# Swapping residues in a minibinder against VraC

The target is the Staphylococcus protein VraC.

Target sequence: MPHYSNVGHTETRHIKVDQTTLHTYQALFDMSLSQEIPLLFFARYWRDFTIFQPFVGAEVMLVDTTLKYVTPLYCDESIKATLTFKSAKQIKNFEQFRFELVLNDSNVIQQTFVRRDS

Starting minibinder sequence: MRIRRVKFPDPFLDDDNAGLAAAAKAFLEESGLSGPYTFRARPLSIDPDFPSNAEQEWEIKLQ

Modelled complex:
């Protein structure tokens, strides 16, 4: 599989979340309006990373989400976001893919996806 | 460590992870945690032959 060659690769982007975008998200989910960004908000950015592009539009299922919250992240600040393609492996009839996003070298979001073999 | 079971659709193909975000928000608010934490969520079963928008039961953990 050509996309397996990216396992172990990292990609860093800098993200700034403006207050209006954050407050729209917070209102959608009945959260208190705050300058602090809920950690899972950053899951929306997988699609911006080159190493994630092979999975955009694919029929994949989310099978694990892990968040490690260490320090707050705030809107209107430049946030360093480092995505790593952690692993890809065959499990029976499925391919499993794991990605990890580290924010400001502290907070971590890890998501694991599966896709049926074709 | 606190554990809860919730039902929501598979949120990955949803732009905002809506079910997961709502579950995480509710669980964190009820927990009263103010410092570092670890949150984990996974579905209890997956039917890979019949993907669906139907709600699935998920296990969520907070520590």
């Amino acid at each position: 599989m050509p996309h397996y060659s990216n396992v172990g690769h990292t990609e860093t982007r800098h993200i700034k979340v403006d207050q209006t975008t954050l407050h729209t998200y917070q209102a959608l989910f009945d959260m208190s309006l705050s300058q602090e960004i809920p950690l899972l908000f950053f899951a929306r950015y997988w699609r911006d990373f080159t190493i994630f592009q092979p999975f955009v539009g694919a029929e994949v299922m989310l099978v694990d989400t892990t968040l490690k919250y260490v320090t707050p992240l705030y809107c209107d600040e430049s946030i360093k976001a480092t995505l790593t393609f952690k692993s890809a492996k065959q499990i029976k009839n499925f391919e499993q893919f794991r990605f990890e996003l580290v924010l400001n070298d502290s907070n971590v979001i890890q998501q694991t996806f599966v896709r049926r073999d074709s | 460590m606190r554990i809860r079971r919730v039902k929501f659709p598979d949120p990955f193909l949803d732009d905002d992870n809506a079910g997961l975000a709502a579950a995480a928000k509710a669980f964190l608010e009820e927990s009263g945690l103010s410092g570092p934490y670890t949150f984990r969520a996974r579905p209890l079963s997956i039917d890979p032959d019949f993907p669906s928008n139907a709600e699935q039961e998920w296990e969520i953990k907070l520590q």

All structures and binding outcomes here are computed predictions, not measurements.

## Step 1: P11F + L13I + P36V

In the starting binder, loop residue P11 rests on target L62, L13 in helix 1 rests on target V60, and loop residue P36 grazes target Y69 and V70. P11F + L13I + P36V appears highly detrimental to predicted binding.

The variant has no reliable bound structure, so there are no new contacts to read. Isoleucine branches closer to the backbone than leucine and may fit the helix poorly, but any of the swaps could be responsible.

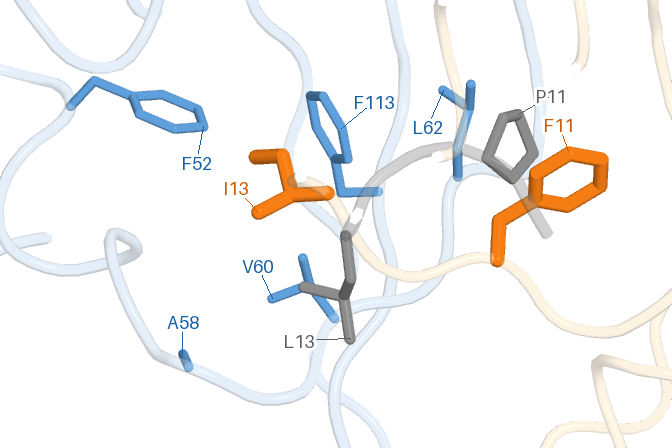
L13I and P11F near target V60, L62 and F113, with old side chains gray, new ones orange and target residues blue. In every panel, a dashed line is a polar contact in that particular model; the discussion ignores those that don't recur across predictions.

## Step 2: L20R + K25V + R40Q

The binder's helical L20 lies against target L40 and T65, while K25 touches target M31 and hydrogen-bonds to the backbone of target D30. R40, in binder strand 2, forms a salt bridge with target D64. With L20R + K25V + R40Q applied, predicted binding is sharply reduced.

No dependable complex emerges. Putting a charge beside a target leucine while removing polar partners elsewhere offers several plausible causes.

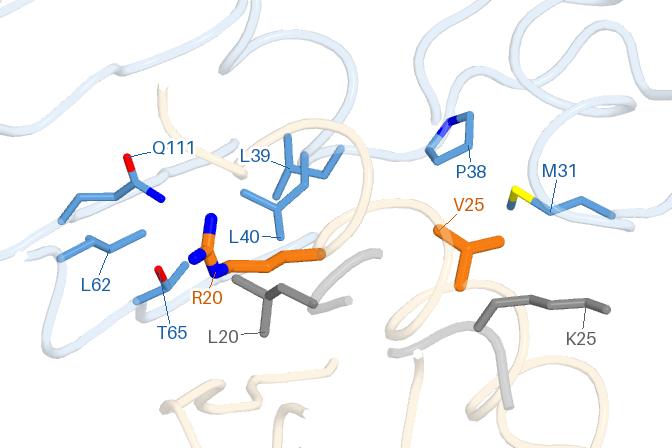
L20R and K25V near target M31, L40 and T65.

## Step 3: G35E + R40M + A41I

Binder loop residue G35 skims target Y69, R40 pairs with target D64, and A41 shares a backbone hydrogen bond with target T65. The G35E + R40M + A41I mutant is expected to bind far less avidly than the starting design.

Its placement is uncertain. Methionine cannot keep the salt bridge, and isoleucine may crowd the paired strands.

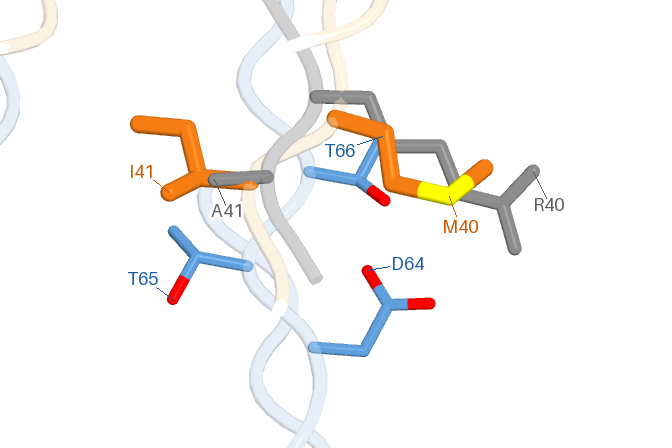
A41I and R40M beside target D64, T65 and T66.

## Step 4: F12V + D16F + R42M

On the binder, loop residue F12 contacts target V60, helical D16 forms a salt bridge with target R44, and strand residue R42 brushes target V63 and D64. For the F12V + D16F + R42M variant, the modelled interface binds worse.

V12 has no lasting contact, F16 settles on target L62, and M42 stays peripheral. Binder F50 and W58 gain contacts with target M61 and V63, respectively, but the added packing apparently does not offset the other changes.

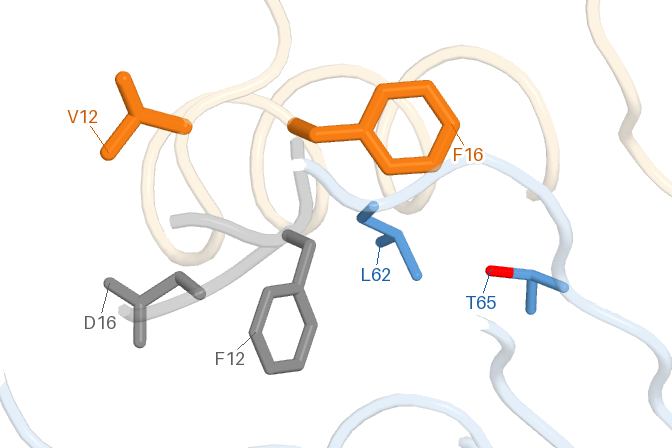
D16F and F12V near target L62 and T65, with the old binder overlaid on the new pose.

## Step 5: Y37W + R40K + P48I

Binder Y37, in strand 2, packs against target Y69 and pairs with its backbone. R40 bridges to target D64, and loop residue P48 meets target F94. With Y37W + R40K + P48I in place, the target is predicted to be engaged far worse than by the starting design.

No trustworthy pose shows why. Even conservative swaps change geometry: tryptophan needs more room, and lysine lacks arginine's broad hydrogen-bonding head.

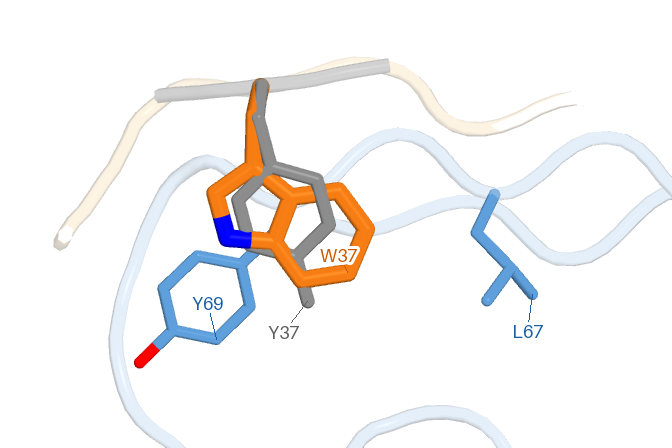
Y37W beside target L67 and Y69.

## Step 6: L13I + L20Y + I46Y

Binder L13 touches target V60, L20 touches target L40 and T65, and loop residue I46 covers target M61 and V63. L13I + L20Y + I46Y appears very harmful to computed binding.

The binder cannot be placed with confidence. The tyrosines may be too bulky for sites that held aliphatic side chains, and L13I remains a suspect.

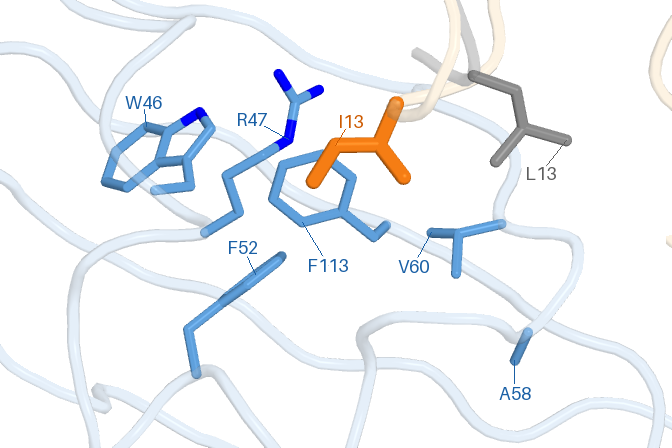
L13I among target W46, R47, F52, V60 and F113.

## Step 7: D16Q + P36M + P43S

Binder D16 pairs with target R44, P36 lightly touches target Y69 and V70, and P43 in strand 2 sits on target V63. With D16Q + P36M + P43S applied, binding is predicted to fall steeply.

Q16 packs against target L62 and bonds to its backbone, M36 reaches target V70, and S43 pairs with the backbone of target V63. Binder D14 gains a salt bridge to target R47, while W58 leaves target L62. These mostly favorable-looking contacts do not explain the result.

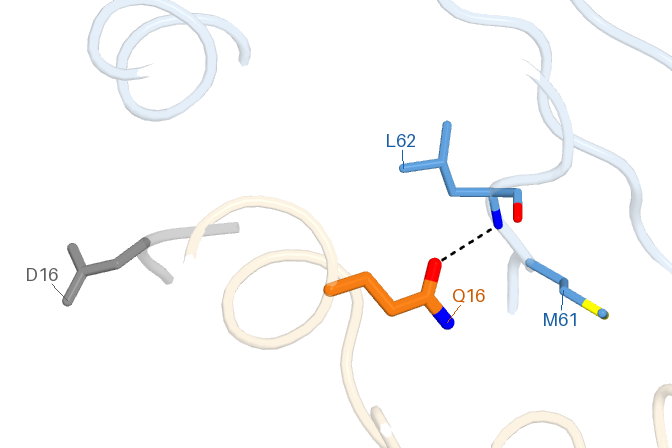
D16Q near target M61 and L62, with the old binder overlaid on the new pose.

## Step 8: D10F + D16A + P43A + P48L

Binder loop residue D10 hydrogen-bonds to the backbone of target L62, and D16 pairs with target R44. P43 and P48 rest on target V63 and F94, respectively. The D10F + D16A + P43A + P48L mutant is expected to bind more avidly than the start, and becomes the best design so far.

F10 now covers target M61, and A16 meets target L62. A43 keeps the packing on target V63 and adds a backbone hydrogen bond, plausibly because alanine has the amide hydrogen that proline lacks. L48 spans target M61 and F94 and bonds through its backbone to target R116. Binder D14 also pairs with target R47.

Wider hydrophobic coverage and longer strand pairing probably act together. The backbone bond is no guarantee, since S43 makes it too.

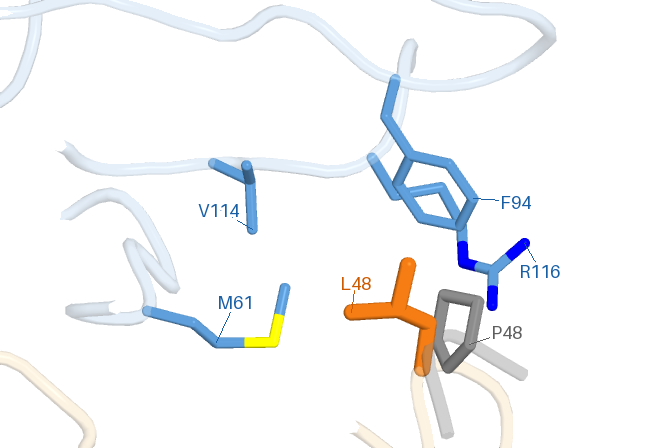
P48L beside target M61, F94, V114 and R116.

## Step 9: A16M + G35M + P36I

In the updated binder, A16 contacts target L62, while G35 and P36 sit at the fringe of target Y69. For the A16M + G35M + P36I variant, the interface is predicted to bind much worse.

No convincing pose results. Position 16 may prefer a small side chain, or the loop may depend on the backbone shapes that glycine and proline favor.

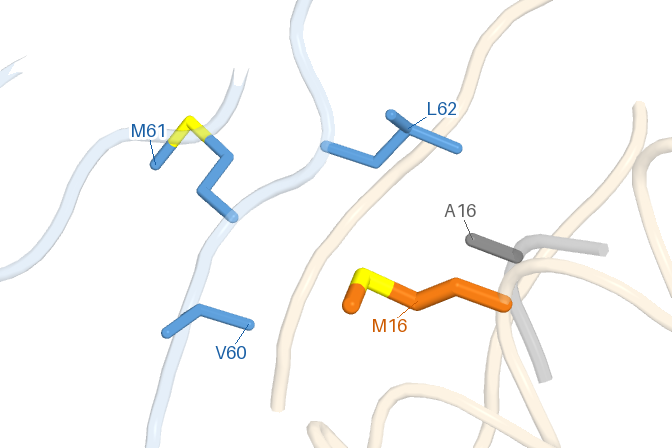
A16M near target V60, M61 and L62.

## Step 10: R40E + A41V + A43D

Along binder strand 2, R40 bridges to target D64, while A41 and A43 pair with the backbone of target T65 and V63. With R40E + A41V + A43D in place, modelled engagement is far worse than for the best design so far.

The bound arrangement is unresolved. The new carboxylates would lie near target D64, making repulsion a reasonable guess, and valine may add crowding.

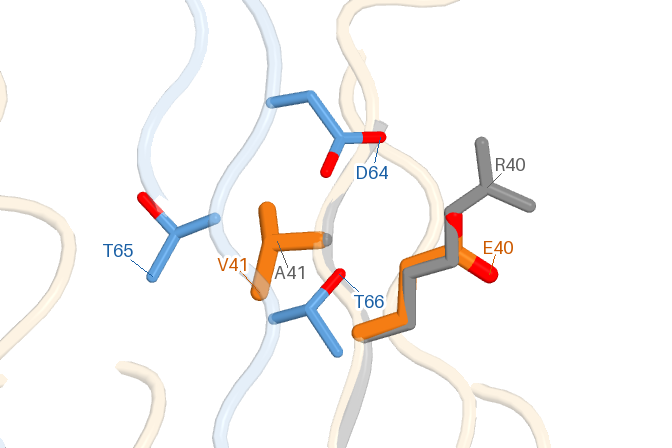
R40E and A41V beside target D64, T65 and T66.

## Step 11: P11G + F12D + F50A

In the binder's loops, P11 now shares a backbone hydrogen bond with target L62, F12 leans on target E59 and M61, and F50 has no stable target partner. P11G + F12D + F50A appears beneficial to predicted binding, and these swaps are carried forward.

None of the new residues holds a steady contact. Instead, binder I46 gains target F94, and L48 packs against target R115 and R116. The swaps may let that loop seat more closely, an indirect effect that cannot be assigned to any one of them.

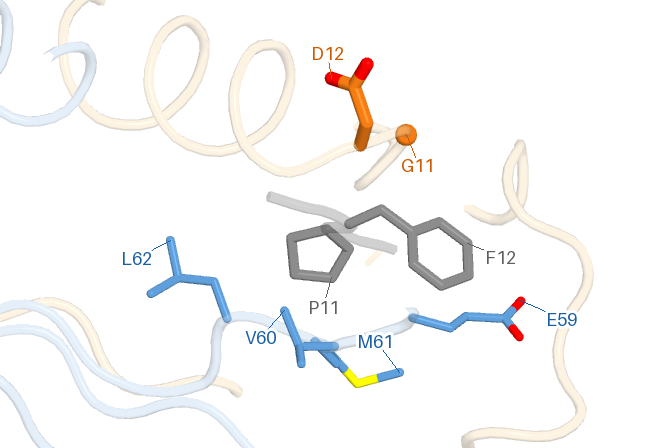
F12D and P11G near target E59, V60, M61 and L62.

## Step 12: D14L + A16R + L20Q

In the binder helix, D14 pairs with target R47, A16 meets target L62, and L20 now only skims target L40, L62 and T65. With D14L + A16R + L20Q applied, computed binding is greatly reduced.

R16 still touches target L62 and Q20 hydrogen-bonds to target T65, but L14 finds no partner and L13 loses target V60. The new hydrogen bond probably cannot repay the lost salt bridge and packing.

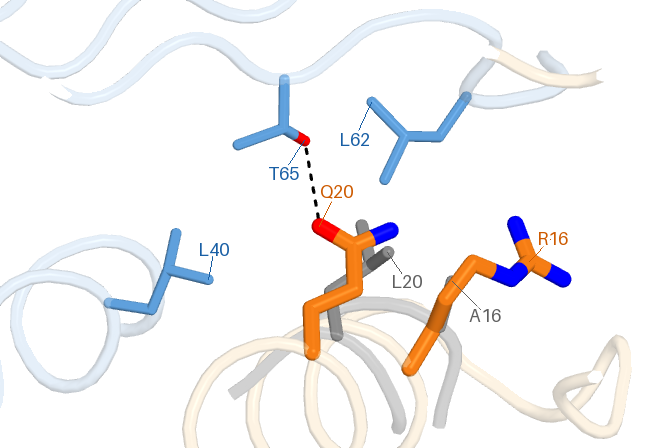
L20Q and A16R near target L40, L62 and T65.

## Step 13: L20W + P36M + Y37E

Binder L20 and P36 make glancing contacts around target L40 and Y69, respectively, while Y37 holds target Y69 by packing and backbone pairing. The L20W + P36M + Y37E mutant is predicted to bind far less avidly than the best design so far.

W20 reaches target A43 and R44, and M36 meets target E36, P38 and Y69. E37, however, loses the backbone bond and scarcely touches the target. Binder L13, A18 and I46 also lose target V60, F29 and F94, respectively, suggesting a shift of the whole interface.

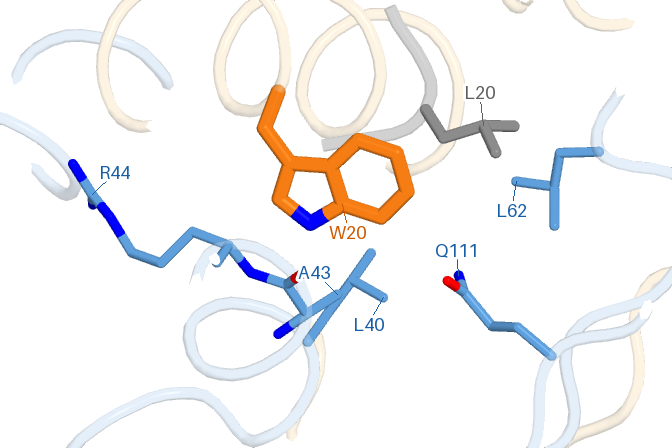
L20W near target L40, A43 and R44, with the old binder overlaid on the new pose.

## Step 14: A41G + R42Q + A43I

Binder A41 and A43 pair with target T65 and V63, and R42 grazes target V63 and D64. For the A41G + R42Q + A43I variant, the modelled interface binds about the same, and the swaps are not kept.

G41 and I43 preserve the backbone bonds, and Q42 rests on target D64. Main-chain pairing seems to matter more here than these particular side chains.

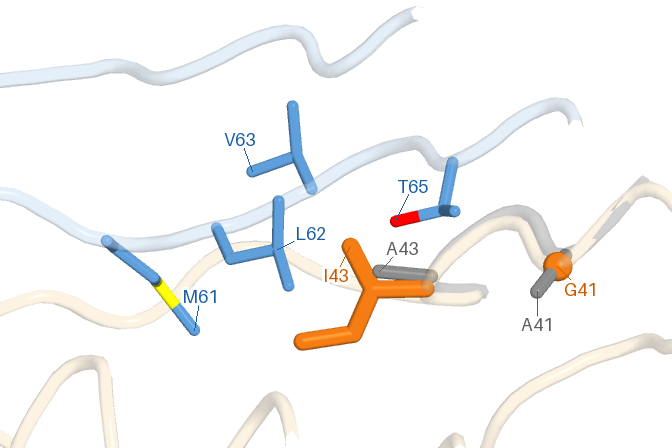
A41G and A43I beside target M61, L62, V63 and T65.

## Step 15: A24L + S31E + S52R

Binder A24 and S31 lie in helix 1 and S52 in a loop, all without steady target contact. With A24L + S31E + S52R in place, the target is predicted to be engaged better, making this the best design so far.

L24 just reaches target L67, while E31 and R52 remain unengaged. The contacts explain little, though better helix formation or internal packing is possible.

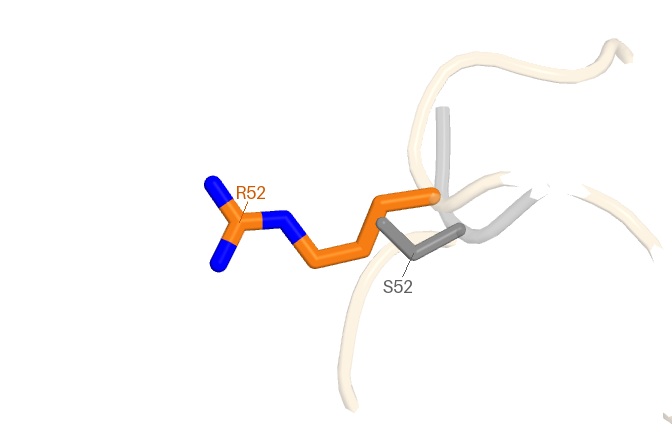
S52R, with no target residue close enough to draw.

## Step 16: L20V + Y37H + Q56L

Binder L20 brushes target L40, L62 and T65, Y37 pairs with target Y69, and Q56 in strand 3 grazes target M61. L20V + Y37H + Q56L appears largely inconsequential for predicted binding, and is not carried forward.

V20 packs against target L40 and T65, H37 retains tyrosine's interactions with target Y69, and L56 makes no steady contact. A compact aliphatic group and a single aromatic ring seem to be adequate substitutes.

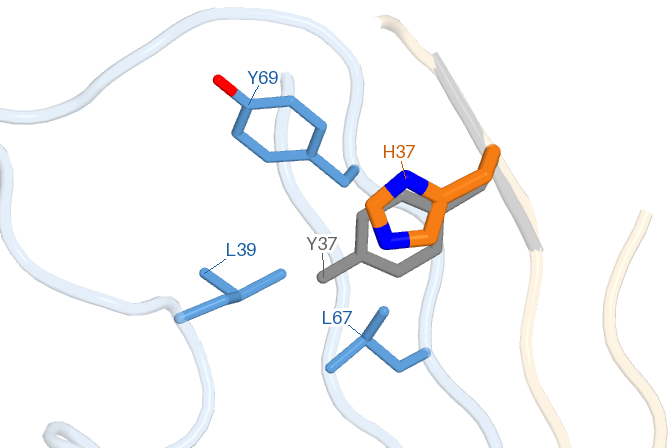
Y37H beside target L39, L67 and Y69.

## The overall best design

The best design combines the swaps of steps 8, 11 and 15, and is predicted to bind far better than the start, with a confidently modelled interface.

Final sequence: MRIRRVKFPFGDLDDANAGLAAALKAFLEEEGLSGPYTFRARALSIDLDAPRNAEQEWEIKLQ

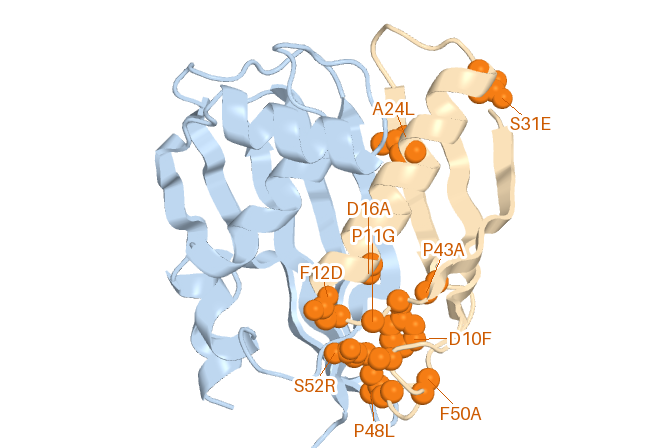
The final complex, with the target pale blue, the binder pale orange and side chains that differ from the start as orange spheres.

## What this target wants from a binder

The predictions favor a strand that pairs with the target's own, with binder positions 37, 39, 41 and 43 bonding to the backbone of target Y69, L67, T65 and V63. They suggest tyrosine or histidine at 37, a small residue at 41, and alanine or isoleucine at 43, alongside the unchanged F39. Binder R40 complements target D64, and every variant replacing it fares far worse.

Hydrophobic packing surrounds this strand. Binder F10, I46 and L48 cover target M61, the latter two also reaching target F94, while L13, a small A16 and W58 meet target L62. Binder alanines 18, 21 and 22 lie against target F29. Polar contacts complete the interface: binder D14 and D49 pair with target R47 and R116, N17 bonds to target Q111, and K25 bonds to the backbone of target F29 and D30.

On the binder, the predictions disfavor aromatic or polar residues at 20, large ones at 16, β-branching at 13 or 41, acids along strand 2, and replacement of G35 or P36. Because every step combines several swaps, these preferences are inferred from patterns, and none is an isolated effect.